# Side-chain replacements in a minibinder against a RimI-like acetylase

The target was an actinomycete protein annotated as a ribosomal protein S18 acetylase RimI-like enzyme.

Target sequence: MTDVVDLRPITDDDATLLVVATAGNLSWSGQHFTEADVRTRPEFRHYTRLVGSRGDFGFVALRAGVPVGVGWALFLPADDPGYGFVDGAIPEISLWVRADARGSGVGRMLLRRLQHEAVLKRIPKLSLSVEEGNRAARLYAAEGFVPVVGREDDGVMLWSGEAAVGTPRSR

The starting binder, a 68-residue minibinder: METVEELARRLGSEAFAVQSAAMRESPDPEGREALAEALRLIPTDLQEAIRVAQRWYRRLLRREFAER

This is the structural model for those sequences.
């Protein structure tokens, strides 16, 4: 597909898109999670809202003005973590692409935009959880995510954006 | 040993409250075993206690929502 894909920041108007994306991510292997399940179950609902004061961020991918995917990063707290939680200073990311747009590079574009935003915001690491058998694991590995030792059964992977540890901006 | 109710209250997590209730009420003995393990871990490794509950609960949900 040669259509241009544009990215824009997530806003409060995207709340329903995050519910759809979360249900889709939970249903990656044919499971029947619904939008109602996401809205009513607290263990899913905490993925559906960005809290700007917490530092959360994300982007919508648009093709001809129509949303085709979304990628977002949440600083969920240690006492209410997501499935990919590693540490309170490391946001957990989620990535979703509409089925008819998969295989066209939208997922990679969203992932790279999240990584770029993390660098701009001086966030050195991103985490995620990808369940065994989910083909998205290949994308994450290709883009520099590595399994976390001791968290492999939880599908937890980590990306580090810093070229050298301990090198924030010059002193 | 901290009860499920005490743990959920201390964590302030609706998600953990749901997960731990499901572990206690499950007819599957693995659920009660996971809850017991989570409760043992709380004094020394709260994050691992939470992970034990999440891991078991993800497995329960995959079974419940599989192929409807």
């Amino acid at each position: 597909m040669t259509d241009v894909v544009d990215l824009r920041p997530i806003t409060d108007d995207d709340a329903t898109l995050l519910v759809v994306a979360t249900a889709g991510n939970l249903s990656w292997s044919g499971q029947h999670f619904t939008e109602a399940d996401v809205r009513t179950r607290p263990e899913f609902r905490h993925y559906t809202r960005l809290v700007g004061s917490r530092g959360d961020f994300g982007f919508v991918a648009l093709r001809a003005g129509v949303p085709v995917g979304v990628g977002w990063a949440l600083f969920l707290p240690a006492d209410d973590p997501g499935y990919g939680f590693v540490d309170g200073a490391i946001p957990e990311i989620s990535l979703w692409v509409r089925a008819d747009a998969r295989g066209s590079g939208v997922g990679r574009m969203l992932l790279r935009r999240l990584q770029h935003e993390a660098v701009l915001k001086r966030i050195p690491k991103l985490s995620l959880s990808v369940e065994e058998g989910n083909r998205a694991a290949r994308l994450y590995a290709a883009e520099g995510f590595v399994p976390v030792v001791g968290r492999e059964d939880d599908g937890v992977m980590l990306w580090s954006g810093e070229a050298a540890v301990g090198t924030p901006r010059s002193r | 040993m901290e009860t499920v109710e005490e743990l959920a209250r201390r964590l302030g997590s609706e998600a953990f409250a749901v997960q731990s209730a499901a572990m206690r009420e499950s007819p599957d003995p693995e659920g009660r075993e996971a809850l017991a393990e989570a409760l043992r871990l709380i004094p020394t490794d709260l994050q691992e206690a939470i992970r034990v509950a999440q891991r078991w609960y993800r497995r329960l949900l995959r079974r419940e929502f599989a192929e409807r």

The target's site combined aromatic residues (F33, F44, Y83), a loop running from A78 to Y83, and charged residues including R41, E43, R45, E131 and D154. The binder met it mainly with helices 2 and 4. All structures and binding outcomes here were computed rather than measured.

## Design 1: Q19→I

Judged against the starting binder, Q19→I was predicted to diminish binding. Binder Q19, in helix 2, had only grazed target E43, and the variant had no reliable pose. A branched hydrocarbon may have suited this acidic neighbour or the helix poorly, but so faint a contact explained little.

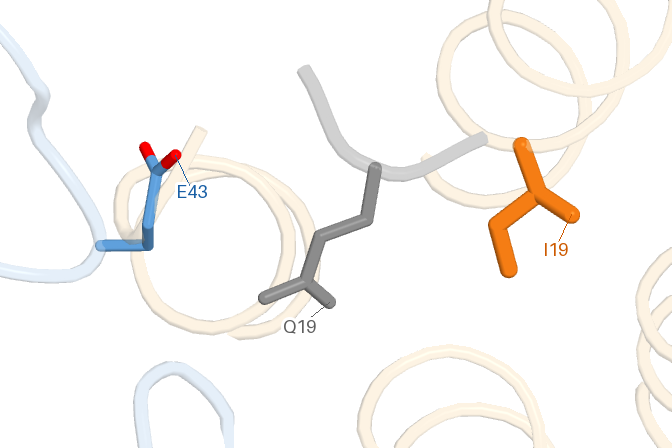
Q19→I near target E43, laid onto the earlier pose, with the old side chain gray, the new one orange and target residues blue. Dashes in these pictures mark polar contacts in a single prediction; the discussion ignores those that don't recur across predictions.

## Design 2: A15→G and F65→G

The variant with A15→G and F65→G roughly tied the starting binder on predicted affinity. Binder A15, in helix 2, had rested against target E43. Binder F65, in helix 4, had lain against target Q31, F33, D37 and R41 and made a backbone hydrogen bond with H32. Both glycines only brushed the target, and binder Y57 lost its hydrogen bond to target R41.

New salt bridges, from binder E64 to target R41 and binder R68 to target D37, may have compensated, although R68 also approached the like-charged R41. Neither replacement was kept.

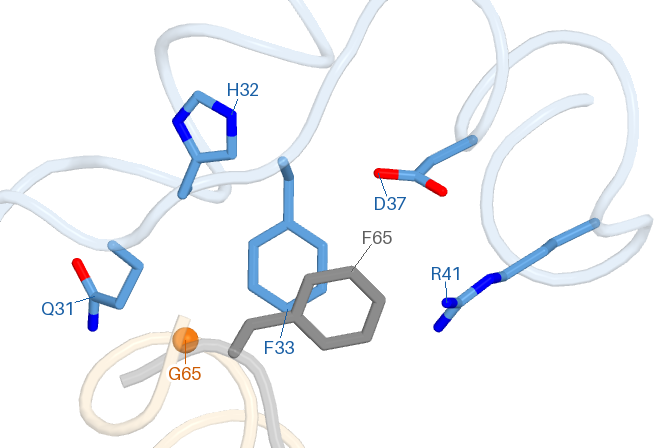
F65→G with target Q31, H32, F33, D37 and R41.

## Design 3: Q47→F and F65→L

Under Q47→F and F65→L, both in helix 4, predicted affinity went down and no dependable pose emerged. Binder Q47 had hydrogen-bonded to the backbone of target A78, which a phenylalanine side chain cannot do. Leucine offered less surface than F65 to the patch around target F33. Either replacement could have been responsible.

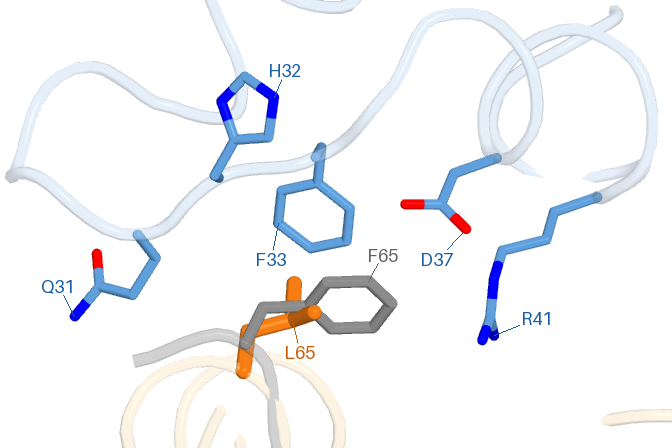
F65→L beside target Q31, H32, F33, D37 and R41.

## Design 4: Q54→N and R58→L

Carrying Q54→N and R58→L in helix 4, the binder formed a weaker predicted interaction than the starting design and could not be placed with confidence. Binder Q54 had hydrogen-bonded to the backbone of target P81 and leaned on Y83. Binder R58 had lain along target Y83 and E131, hydrogen-bonding to S129 and the D154 backbone. Asparagine shortens the reach and leucine has no polar tip, so both were plausible causes.

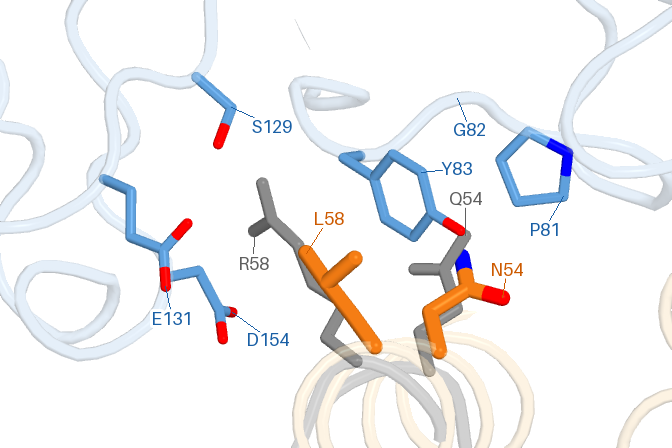
Q54→N and R58→L with target P81, G82, Y83, S129, E131 and D154.

## Design 5: F65→G

With F65→G alone, predicted binding was diminished relative to the starting binder, and the pose was uncertain. Losing the ring's contacts around target F33 was a plausible cause. Yet the same replacement had been tolerated alongside A15→G, suggesting that its effect depended on the rest of the binder.

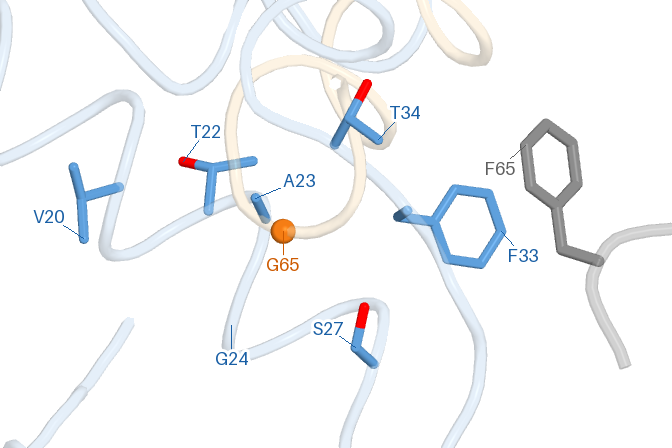
F65→G laid onto the earlier pose, with target V20, T22, A23, G24, S27, F33 and T34.

## Design 6: L39→E

Judged against the starting binder, L39→E conferred greatly improved predicted binding. Position 39, in helix 3, made no lasting contact with the target as either residue. Elsewhere, binder L11 settled against target D79, while binder S13 lost its hydrogen bond to that residue's backbone.

These shifts did not explain so large a gain. Glutamate may have acted indirectly, through the binder's fold or overall charge. This variant became the best design so far, and E39 was carried forward.

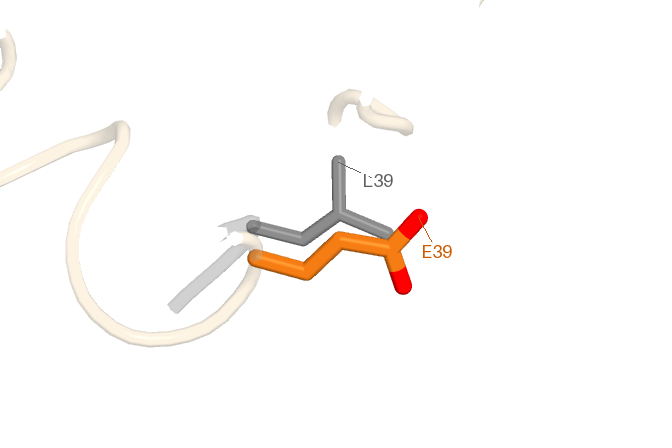
L39→E, with no target residue close enough to draw.

## Design 7: Q54→A

Against the best design so far, the Q54→A variant lost on predicted affinity. Alanine gave up the hydrogen bond to the target P81 backbone and only skimmed Y83. Further along helix 4, binder Y57, R58 and F65 lost hydrogen bonds to target E43, D154 and H32, respectively. New contacts with target P42, A78 and L26 did not make up the difference. The glutamine probably helped hold the helix in position.

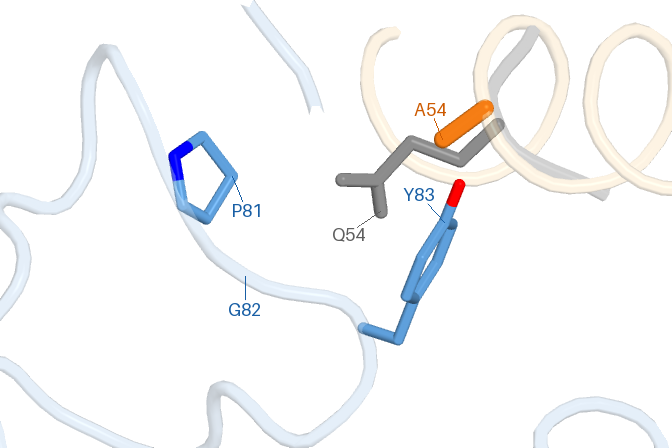
Q54→A with target P81, G82 and Y83.

## Design 8: A15→G and F65→G

Under A15→G and F65→G, now on the E39 background, predicted affinity went down. Binder G15 again only brushed target P42 and E43. Binder G65 kept the backbone hydrogen bond with target H32 but lost the ring's contacts, while binder R68 came to rest against H32. No new salt bridges appeared this time, which may be why a pair that had tied in design 2 fell behind.

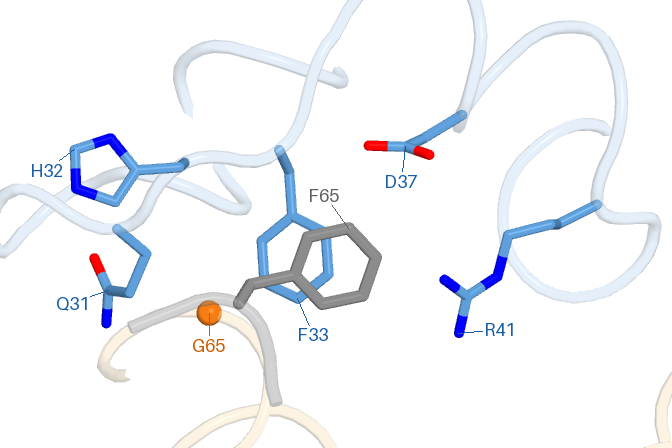
F65→G near target Q31, H32, F33, D37 and R41.

## Design 9: D28→E

Carrying D28→E, the binder formed a predicted interaction that about matched that of the best design so far. Neither residue at this loop position had a persistent contact with the target, and the replacement preserved the charge, so little change was unsurprising. D28 was retained.

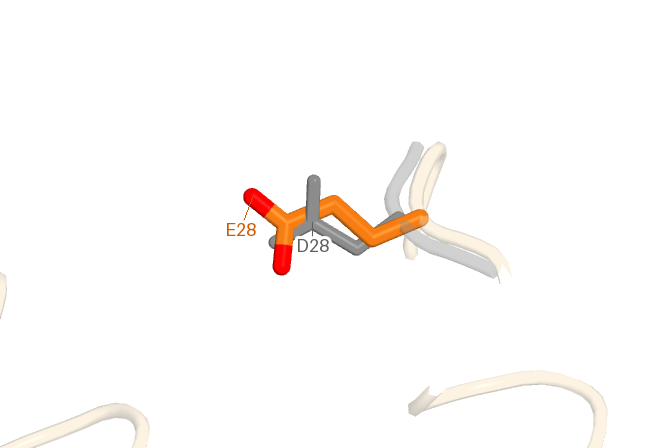
D28→E, with no target residue near enough to show.

## Design 10: V18→I

With V18→I in helix 2, predicted binding was essentially preserved. Valine had sat against target P42 and E43, whereas isoleucine engaged only P42. Binder S13 and R62 gained hydrogen bonds to the backbones of target D79 and L26, and binder A15 reached target P42. Binder Y57 and R58 lost hydrogen bonds to target E43 and D154. The exchanges apparently balanced, and V18 stayed.

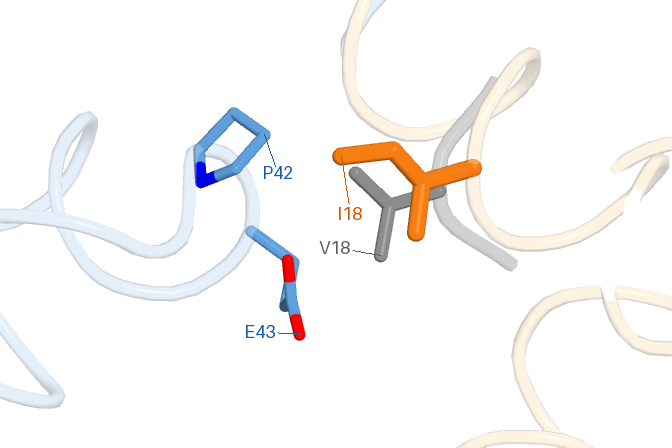
V18→I with target P42 and E43.

## Design 11: E14→I and A15→Y

Judged against the best design so far, E14→I with A15→Y conferred greatly diminished predicted binding and left no reliable pose. Binder E14, in helix 2, had rested on target P42 and formed a salt bridge with R45. Isoleucine removed that charge, while tyrosine put a large ring where alanine had fitted against target E43. Lost pairing, crowding or both could have been at fault.

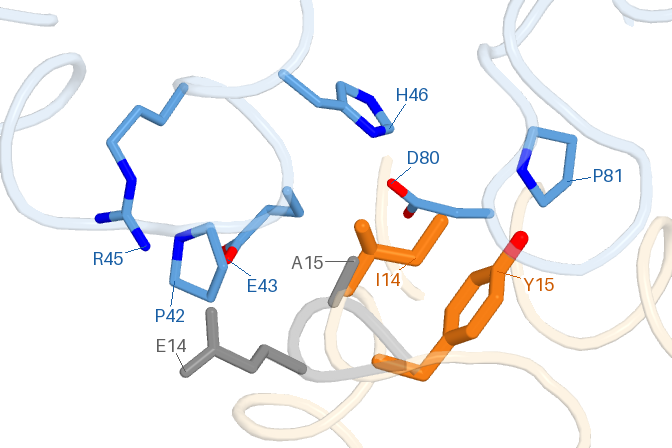
E14→I and A15→Y laid onto the earlier pose, with target P42, E43, R45, H46, D80 and P81.

## Design 12: F65→G and A66→R

Against the best design so far, the variant with F65→G and A66→R won on predicted affinity. Binder G65 gave up the ring's contacts but kept the backbone pairing with target H32, and its backbone made a further hydrogen bond to that residue. Next door in helix 4, alanine had grazed target H32, and R66 only grazed Q31 and H32. Binder Q54 gained a hydrogen bond to the target G82 backbone.

Glycine may have let the helix end sit closer to H32, but it had not improved earlier designs, and A66→R was never tried alone. The gain therefore belonged to the pair, and both were carried forward with E39.

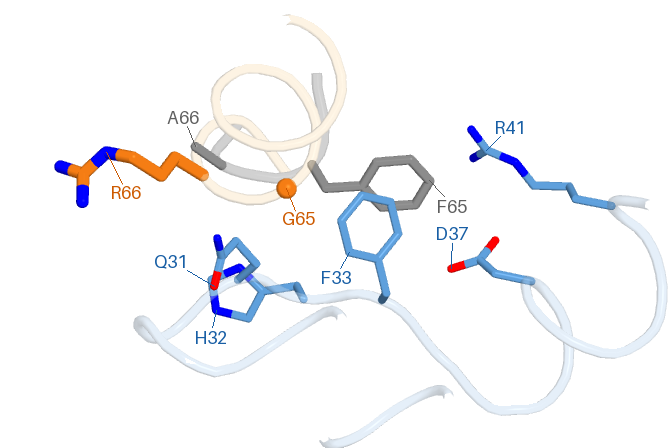
F65→G and A66→R with target Q31, H32, F33, D37 and R41.

## Design 13: E14→W and R68→K

Under E14→W and R68→K, predicted affinity fell sharply from the best design so far. Tryptophan lost the salt bridge with target R45 and scarcely reached P42. At the binder's C-terminus, lysine kept arginine's salt bridge with target D37, stayed near R41 and added contact with H32. Binder S13 traded its hydrogen bond to target D80 for one to the D79 backbone, and binder Q47 lost target A78 and F85. Position 14 seemed the likelier cause, though neither replacement was isolated.

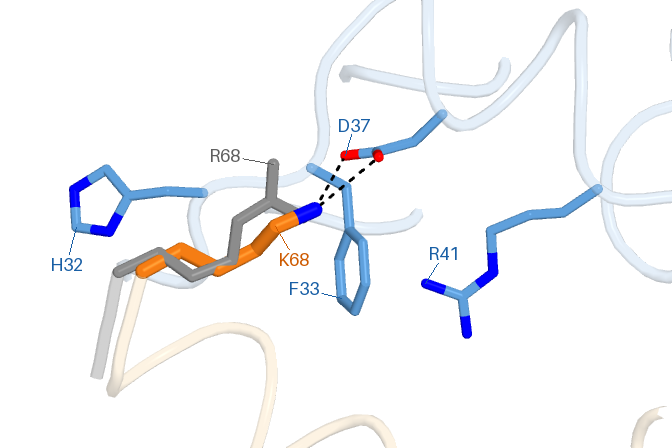
R68→K with target H32, F33, D37 and R41.

## Design 14: Q19→Y and R58→Q

Carrying Q19→Y and R58→Q, the binder formed a predicted interaction about as strong as that of the best design so far. Binder Y19 lay against target E43, which glutamine had only grazed. Binder Q58 lost arginine's salt bridge with target E131 and hydrogen bonds to S129 and D154, but hydrogen-bonded to Y83 and E131 and stayed against Y83. Binder G65 lost its extra bond to target H32.

A neutral polar residue thus seemed workable at 58, possibly with help from Y19. Neither replacement was kept.

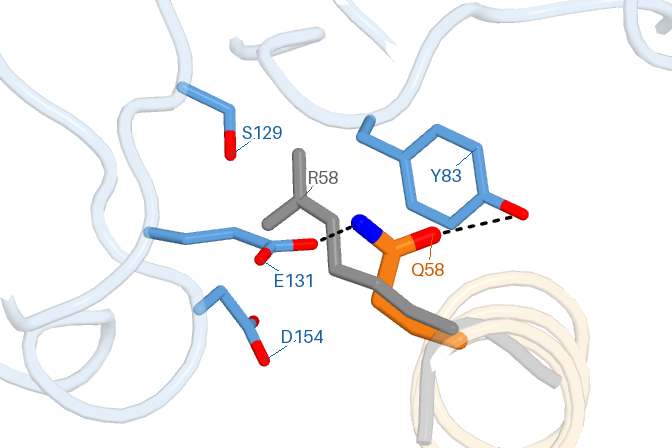
R58→Q with target Y83, S129, E131 and D154.

## Design 15: I50→K and R55→G

With I50→K and R55→G in helix 4, predicted binding was greatly diminished and no dependable pose remained. Binder I50 had rested on target P81, and binder R55 had formed a salt bridge with target D154. Lysine brought charge to a nonpolar contact, while glycine removed the bridge and may have loosened the helix. Their effects could not be separated.

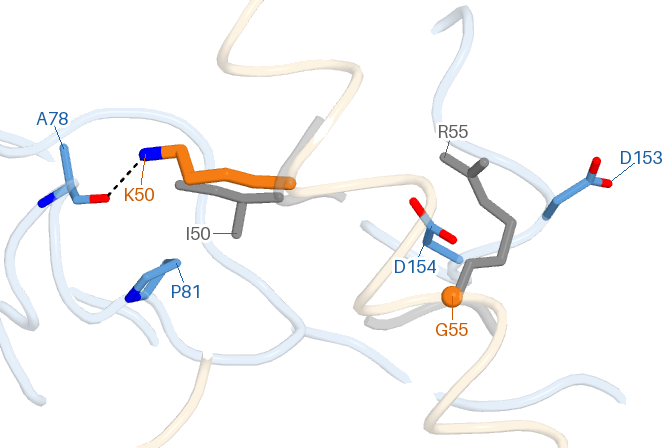
I50→K and R55→G with target A78, P81, D153 and D154.

## Design 16: V18→L and R68→H

Judged against the best design so far, V18→L with R68→H conferred greatly diminished predicted binding. Leucine only brushed target P42 and E43, where valine had fitted closely. Histidine, shorter than arginine and mostly uncharged, lost the salt bridge with target D37 and found no lasting partner. Binder A15 gained contact with target P42, but binder Y57 lost its hydrogen bonds to target R41 and E43, as did binder S13 to target D80. Either replacement might have unsettled the interface.

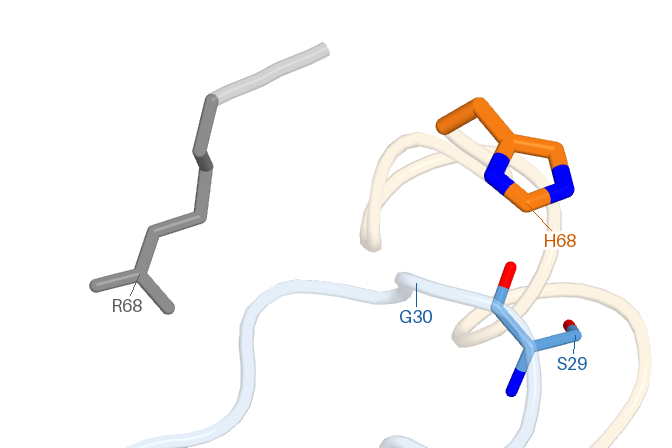
R68→H with target S29 and G30, the old binder laid onto the new pose.

## The final design and the target's preferences

Design 12 was the best overall, combining L39→E, F65→G and A66→R. It had a confidently modelled interface and far better predicted binding than the starting binder.

Final sequence: METVEELARRLGSEAFAVQSAAMRESPDPEGREALAEAERLIPTDLQEAIRVAQRWYRRLLRREGRER

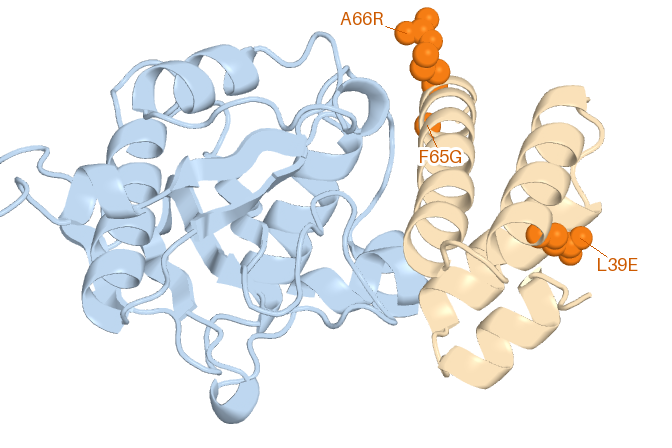
The final complex, with the target pale blue, the binder pale orange and side chains that differ from the start as orange spheres.

The predictions favored a helix 4 that matched polar and nonpolar groups along the site. Binder Q47 and Q54 supplied amides to the backbone of the target's A78–Y83 loop, while binder I50 and L61 covered target P81 and F33/F44, respectively. Binder Y57 hydrogen-bonded to target R41 and E43. Positive side chains at binder 55, 58 and 62 met target D154 and E131, although glutamine at 58 was tolerated alongside Y19.

In helix 2, the predictions favored an acid at 14 facing target R45, a small residue at 15, and valine or isoleucine at 18 against target P42. At the C-terminal end, they favored G65 together with R66 near target H32, with binder E64 paired to target R41 and binder R68 to target D37. Away from the interface, they strongly favored glutamate over leucine at 39.

The clearest replacements to avoid were Q54→A and Q19→I, each predicted to weaken binding alone, as was F65→G on the starting binder. Hydrophobic residues at 14, 47 or 58, tyrosine at 15, leucine at 18, lysine at 50, glycine at 55 and histidine at 68 appeared only in pairs with weaker predicted binding, so each remained a suspect rather than an established cause.